# Changing a nanobody against a DUF2750 protein

The target was a DUF2750 domain-containing protein from Bacteroidota, possibly a single domain of it. Its site was a helical surface of acidic and hydrophobic side chains, bordered by loops and strands.

Target sequence: MITKEEVASVSQLDAFARYKYFIKRVADSETIYSLSKNNELALAEIDGMKLVSIWSAPEFAKECAVNEWTDYSVIKLSLDDFKEEVGILISENAYLINVFSIKDKTGFVVKWEELWRDIDDELDEYI

Starting nanobody: QVQLVESGGGVVQAGGSLRLSCAASGSSLRIRYMAWYRQAPGNVRRLVAAILSKNGLANYEDSVRGRFTISRDNAENTVSLQMNSLKPEDTAIYYCNVFYYDKANREDGYSWGQGTQVTVSS

The two are predicted to dock like this:
Amino acid sequence: MITKEEVASVSQLDAFARYKYFIKRVADSETIYSLSKNNELALAEIDGMKLVSIWSAPEFAKECAVNEWTDYSVIKLSLDDFKEEVGILISENAYLINVFSIKDKTGFVVKWEELWRDIDDELDEYI
Amino acid sequence: QVQLVESGGGVVQAGGSLRLSCAASGSSLRIRYMAWYRQAPGNVRRLVAAILSKNGLANYEDSVRGRFTISRDNAENTVSLQMNSLKPEDTAIYYCNVFYYDKANREDGYSWGQGTQVTVSS
Repeated sequence: MITKEEVASVSQLDAFARYKYFIKRVADSETIYSLSKNNELALAEIDGMKLVSIWSAPEFAKECAVNEWTDYSVIKLSLDDFKEEVGILISENAYLINVFSIKDKTGFVVKWEELWRDIDDELDEYI
Repeated sequence: QVQLVESGGGVVQAGGSLRLSCAASGSSLRIRYMAWYRQAPGNVRRLVAAILSKNGLANYEDSVRGRFTISRDNAENTVSLQMNSLKPEDTAIYYCNVFYYDKANREDGYSWGQGTQVTVSS
């Protein structure tokens, strides 16, 4: 659970700063949040490439359930399920990852392999 | 070896419905995901819909979202594709695809069905 002050502060950061915050929070909580409808994860599209959108907390994801995602609900994924199960869909569809978008602004766009390199590096700090 | 048994193809008028089914069988398998692909003449085989076995998350090709529904029965290792509001553009050979972990060889594998024809007439 995060405070209103933290929500406001983090939402003012640029995309890369939000990405770094995301990495630290996800490594600590071992939980990732997304949006889903009818069991399908919300997809963004940039230049013909599809992206899966993810957040570090449900509060951030819920604020993005607007416009085309109005009927979407927050879905909670363990870090293990995200890696092992969602990773199958990512690989089979060559999706990119849209990390921590906020209303009206794209998040930090990364490849699956780059995301996991950064998460794994952060997890190693807890050994 | 994984065996796939597909059913449900046929000829239907535009606006009609069909339900495809595919059952996977084999020893020492853990099904990771099941999917339907389709291929029209002269085109590459393309994903229509897929569903993860563990958590039931799915994805759909844009042109079928809202019209087609993929579902699974993990106890029977069966995937189904409910196809509603069919259009002539949906005419293709539909292939069942399974991604699995082969416990005996400790490696991932893929298997394809023989394909079933779906023809949508106007």

Every structure and binding outcome here was computed, and none was measured. Numbering runs sequentially along each chain, without an antibody scheme. Each trial changed the baseline, the best design up to that point.

In the starting model, the nanobody's CDR2 lay against target E85, I88 and L89 and reached the loop around target N39. CDR1 and CDR3 met target I88 and E92, while the framework touched target E40 and K50.

## Trial 1: N55G+F99Y

The predicted effect of N55G+F99Y was strongly negative. In CDR2, N55 had only grazed target E85, while F99 in CDR3 had packed against target I88. The variant could not be placed reliably, leaving no contacts to explain the loss.

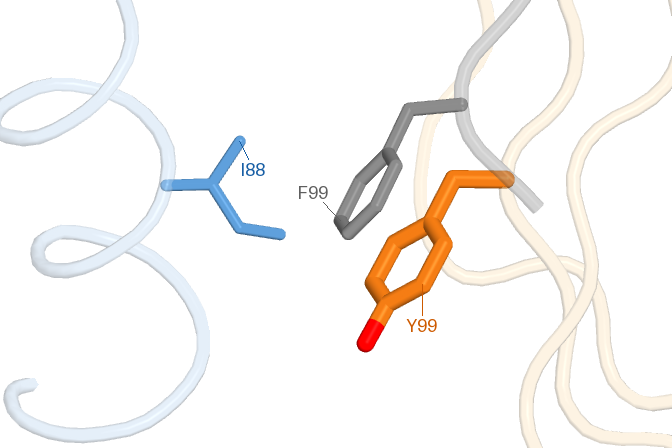
F99Y beside target I88, with the old side chain gray, the new one orange and target residues blue. Dashes in these pictures mark polar contacts in a single prediction; the discussion ignores those that don't recur across predictions.

## Trial 2: N55T+A58I

N55T+A58I, both in CDR2, outperformed the baseline in silico and replaced it. Where asparagine had made little contact, T55 packed against target D81 and E85 and hydrogen-bonded to E85. I58 kept alanine's backbone hydrogen bond to target N39 and added packing against target N39 and E40. Threonine's hydroxyl suits a carboxylate and isoleucine offers more surface, so either change could have helped.

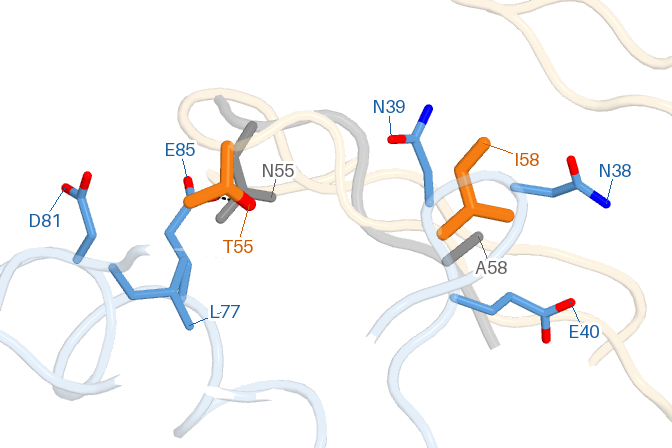
A58I and N55T with target N39, E40, D81 and E85.

## Trial 3: Y33S+Y110E

Y33S+Y110E was predicted to be neutral, and the baseline stayed. In CDR1, serine gave up tyrosine's packing against target I88 and E92; in CDR3, glutamate lost the hydrogen bond to target E92. Binder Y37 now packed against that glutamate and binder R30 formed a salt bridge with target E84, perhaps compensating.

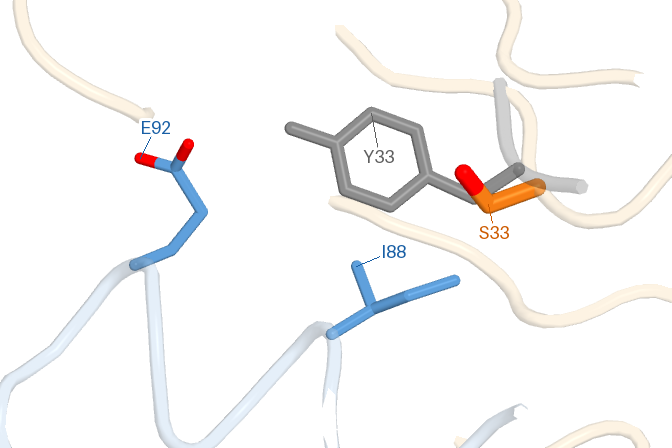
Y33S near target I88 and E92.

## Trial 4: R30F+L52I+L57I

R30F+L52I+L57I scored below the baseline. Position 30 in CDR1 made no lasting contact with either side chain. In CDR2, I57 kept target L41 and added target I75, but I52 lost target I88 while retaining E85 and L89. Isoleucine's earlier branch may have fitted that patch less well. Binder Y60 also lost its backbone hydrogen bond to target E40.

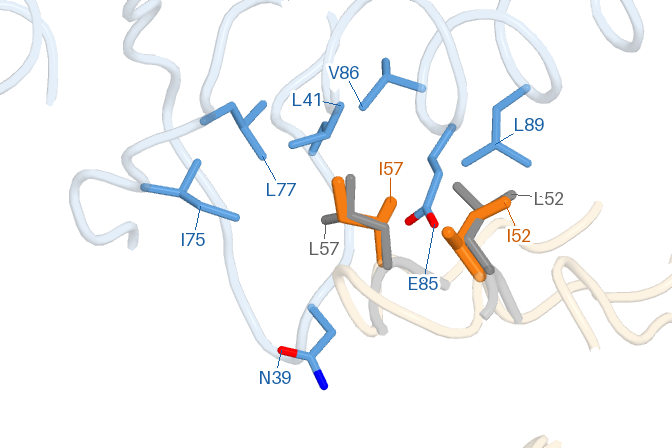
L57I and L52I among target L41, I75, E85 and L89.

## Trial 5: L52K+N59R

The CDR2 pair L52K+N59R ranked far lower and gave no dependable binding arrangement. L52 had covered target E85, I88 and L89, and N59 had packed against target L89 and hydrogen-bonded to target N93. Long, charged side chains may have been awkward around this partly hydrophobic patch.

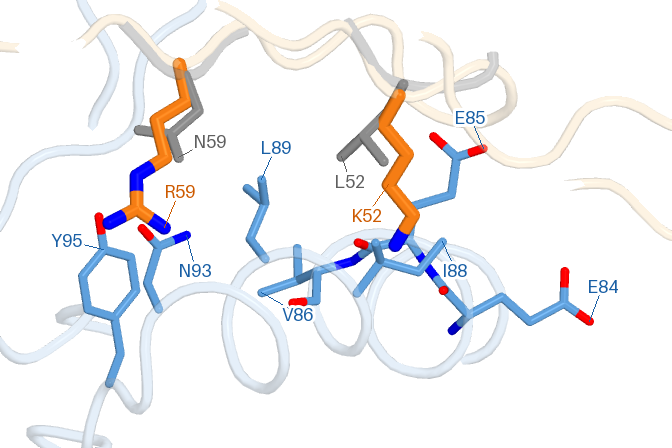
L52K and N59R near target E85, I88, L89 and N93, with the variant laid onto the earlier design's pose.

## Trial 6: K54D+F99W

K54D+F99W was predicted to be strongly deleterious. K54 in CDR2 had formed a salt bridge with target D81, an acid that aspartate would be expected to repel. The nanobody docked differently: D54 paired with target R117, and W99 left target I88 for target F16, Y19 and K20.

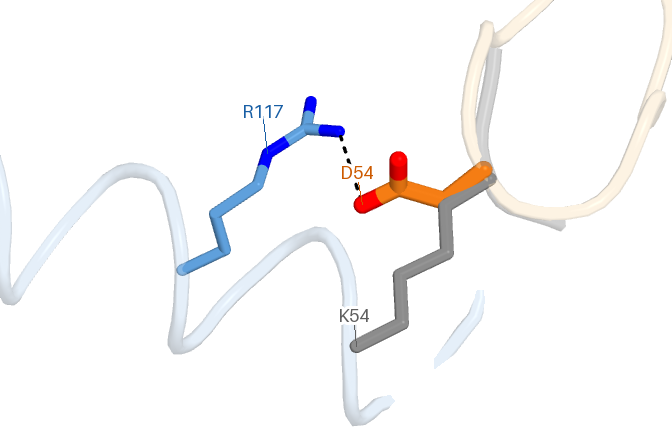
K54D near target R117, with the old binder laid onto the new pose.

## Trial 7: R32K+L52K+F99S

R32K+L52K+F99S underperformed in silico. K32 in CDR1 and S99 in CDR3 both lost their predecessors' packing against target I88. K52 still lay against target E85 and I88 but no longer reached L89, and binder N59 lost its hydrogen bond to target N93. Thinner coverage of the hydrophobic patch was a plausible cause.

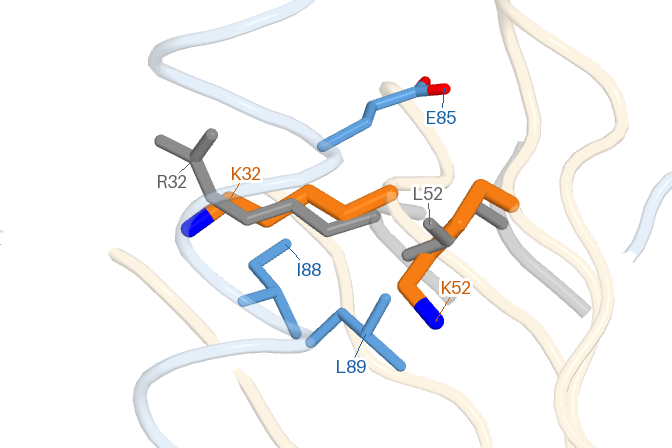
L52K and R32K beside target E85, I88 and L89.

## Trial 8: Y33K+K54H+T55K

Y33K+K54H+T55K ranked about level with the baseline and was not kept. K33 lost target I88 but formed a salt bridge with target E92. H54 traded the salt bridge to target D81 for a hydrogen bond. K55 lost threonine's side-chain hydrogen bond to target E85, kept the backbone one and reached target L77. These exchanges may have balanced out.

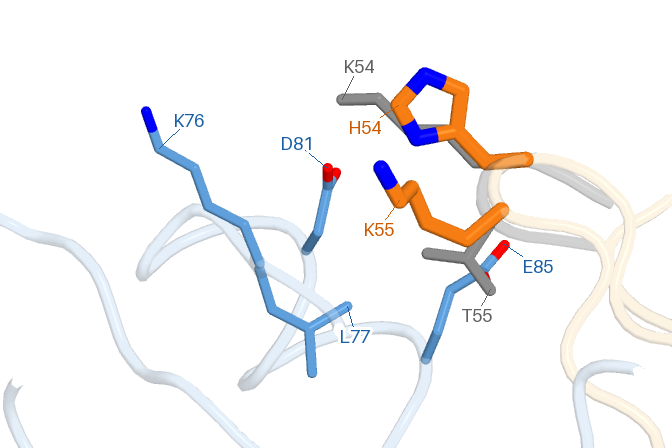
T55K and K54H with target L77, D81 and E85.

## Trial 9: L52K+S53Y+T55H

L52K+S53Y+T55H scored far below the baseline. All three lay in CDR2 near target E85, which L52 had packed against, S53 had brushed and T55 had hydrogen-bonded. The new rings may have crowded the loop, but without a trustworthy model of the complex the cause remained uncertain.

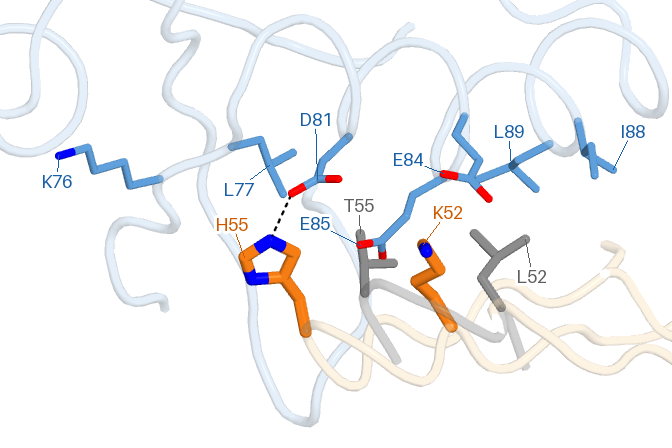
T55H and L52K near target D81, E85, I88 and L89.

## Trial 10: L52N+S53G+K54R

For L52N+S53G+K54R, the predicted effect was negative. CDR2 left its place on target E85: N52 only skimmed target E114, G53 had no lasting partner, and R54 paired with target E114 while sitting close to the like charge of target R117. Losing leucine's hydrophobic contact with target I88 and L89 may have encouraged the move.

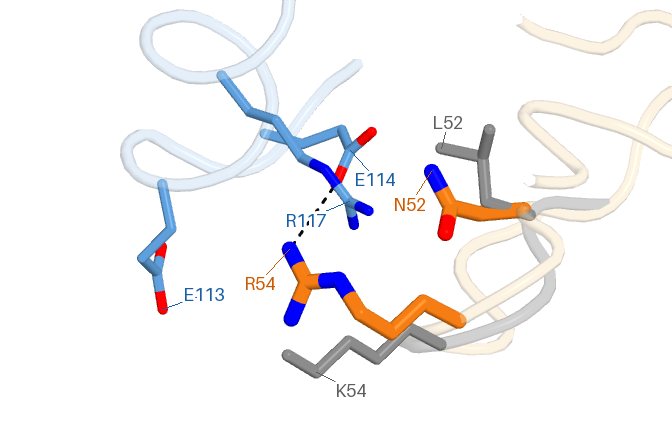
K54R and L52N near target E114 and R117, with the old binder laid onto the new pose.

## Trial 11: Y33H+T55R

Y33H+T55R underperformed by a wide margin in silico. H33 hydrogen-bonded to target E92 but lost tyrosine's packing. R55 exchanged the side-chain hydrogen bond to target E85 for a salt bridge with target D81 and a hydrogen bond to the backbone of target K76. Meanwhile, binder I58 and Y60 lost contact with target E40, which may have outweighed the new bonds.

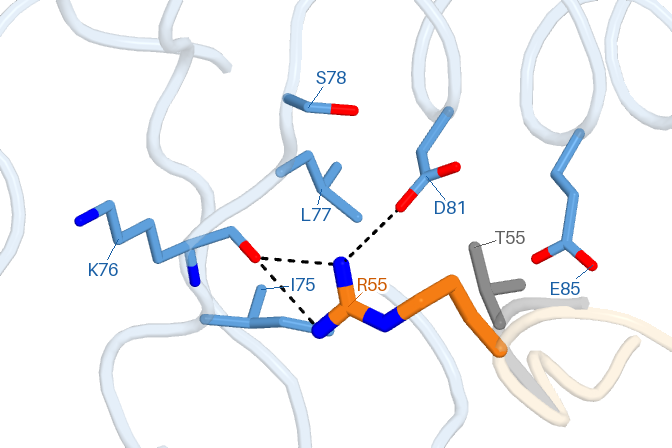
T55R with target K76, D81 and E85.

## Trial 12: R32I+L52F+F99K

R32I+L52F+F99K was predicted to be beneficial and became the baseline. I32 packed against target E84 instead of I88. F52 covered target E85, I88 and L89 as leucine had, perhaps more fully with its broad ring. K99 kept the packing against target I88, presumably through its hydrocarbon stem.

Binder R30 gained a salt bridge with target E84 and binder S53 a backbone hydrogen bond to target E85, though binder K54 lost its salt bridge to target D81. No single change could be credited.

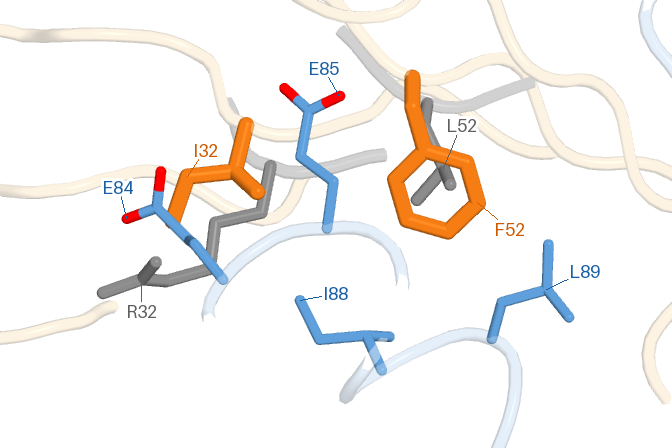
L52F and R32I against target E84, E85, I88 and L89.

## Trial 13: Y33I+T55V+G56Q

Y33I+T55V+G56Q ranked lower than the new baseline. I33 touched target E85 instead of I88, and Q56 in CDR2 added a backbone hydrogen bond to target N39. Valine resembles threonine without the hydroxyl, and V55 still packed but lost the side-chain hydrogen bond to target E85. That loss may have mattered, as may the departure of binder R30 and I32 from target E84.

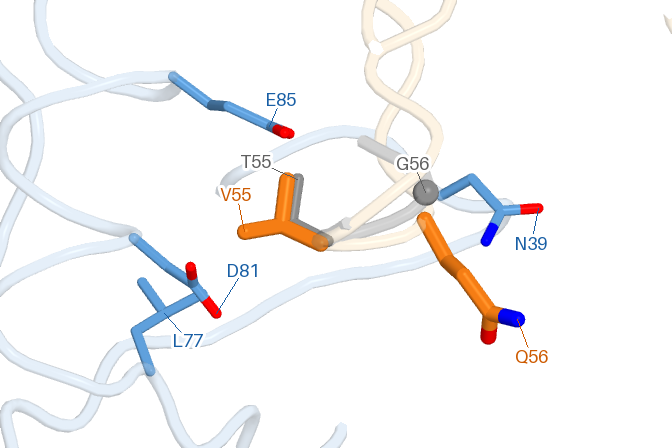
T55V and G56Q near target N39, L77, D81 and E85.

## Trial 14: I32F+K99A

I32F+K99A was predicted to be deleterious. F32 packed against target I88 rather than E84, while A99, probably too short, lost lysine's contact with target I88. Binder K54 regained its salt bridge with target D81, apparently without making up the difference.

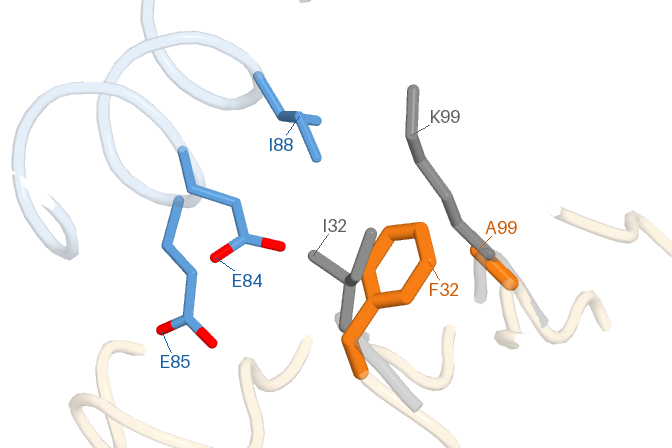
I32F and K99A around target E84, E85 and I88.

## Trial 15: Y33P+D108Y

Y33P+D108Y scored above the baseline and was carried forward. P33 kept the packing against target I88 with a compact ring that may also have stiffened CDR1. In CDR3, D108 had lacked a stable partner, whereas Y108 hydrogen-bonded to target E84, and removing a negative charge plausibly suited this acidic surface. Framework residues Y37 and L47 now packed against target E92, and binder S53 gained a side-chain hydrogen bond to target E85.

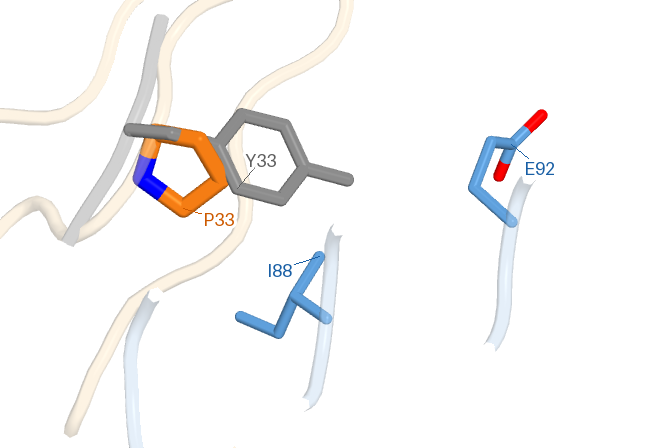
Y33P beside target I88 and E92.

## Trial 16: F52L+S53A+A104G

The predicted effect of F52L+S53A+A104G was negative. L52 kept target E85 and L89 but missed I88, and A53 lacked the hydroxyl that had bonded to target E85. Position 104 in CDR3 had no lasting contact before or after. Binder K99 swapped target I88 for a salt bridge with target E92, so reduced coverage of I88 was again a possible cause.

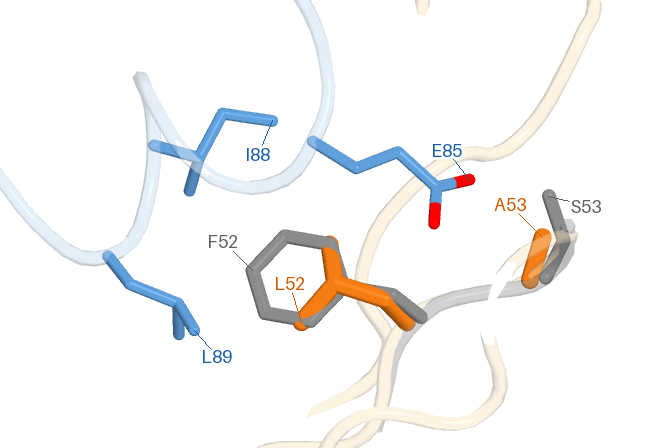
F52L and S53A with target E85, I88 and L89.

## Trial 17: T55N+Y108W

T55N+Y108W underperformed in silico. N55 hydrogen-bonded to target D81 and E85 but lost threonine's packing against both, along with the backbone bond to E85. W108 barely reached target E84, and binder S53 lost its hydrogen bond to target E85. The original hydroxyl-bearing side chains seemed to fit these acids more closely.

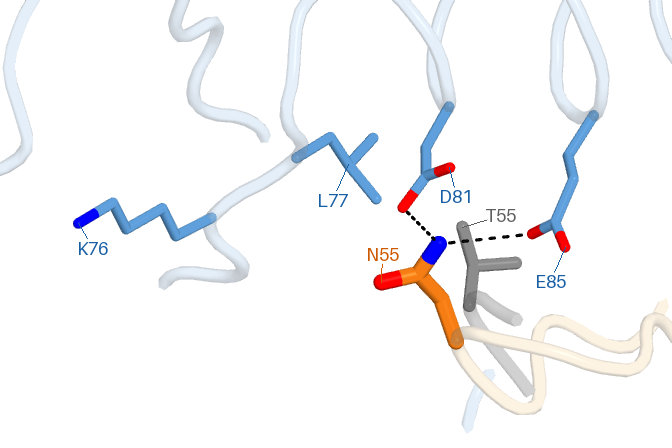
T55N among target L77, D81 and E85.

## Trial 18: I32L+G56V+Y108H

I32L+G56V+Y108H ranked far lower. L32 lost isoleucine's packing against target E84 and I88, while V56, like glycine, only brushed target N39 and E85. H108 hydrogen-bonded to the backbone of target E84 instead of its side chain and packed against target I88. Binder R30 lost its salt bridge to target E84, though binder K54 gained one. This rearrangement may have been costly, but did not clearly explain so large a drop.

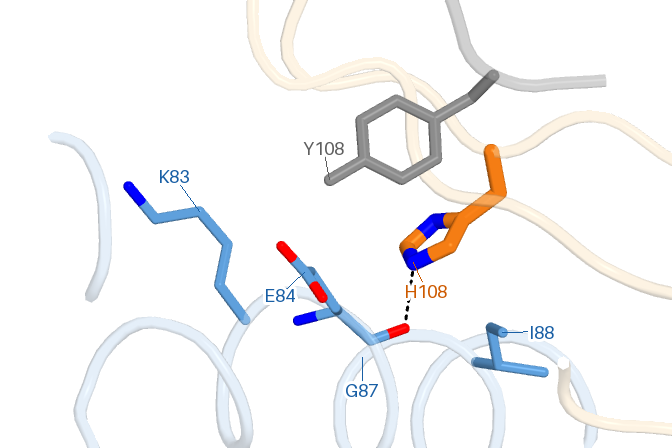
Y108H near target E84 and I88, with the old binder laid onto the new pose.

## The resulting design

The best design came from trial 15 and carried R32I+Y33P+L52F+N55T+A58I+F99K+D108Y. It ranked far higher than the starting nanobody, with a confidently predicted interface.

Final sequence: QVQLVESGGGVVQAGGSLRLSCAASGSSLRIIPMAWYRQAPGNVRRLVAAIFSKTGLINYEDSVRGRFTISRDNAENTVSLQMNSLKPEDTAIYYCNVKYYDKANREYGYSWGQGTQVTVSS

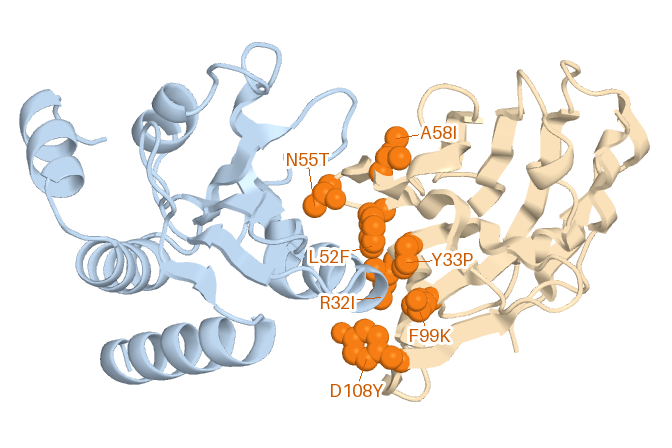
The whole final complex, with the target pale blue, the binder pale orange and side chains that differ from the start as orange spheres.

## What this target wants from a binder

The predictions favored hydrophobic coverage of target I88 and L89, centered on a large nonpolar residue at binder position 52, best phenylalanine among those tried. Binder I32, P33 and the long side chain of K99 added packing on target I88.

Around that patch, they favored partners for the target's acids: binder S53 and T55 hydroxyls for target E85, binder R30 and Y108 for target E84, and framework Y37 and L47 for target E92. At the edge, binder L57 covered target L41 and I75, binder N59 bonded to target N93, and binder I58, Y60 and R65 held the loop at target N39 and E40.

The predictions disfavored designs with lysine or asparagine at binder position 52, aspartate at 54, or very small side chains at 99, and new salt bridges were no guarantee of improvement. Because the changes always came in groups, each preference remained an inference.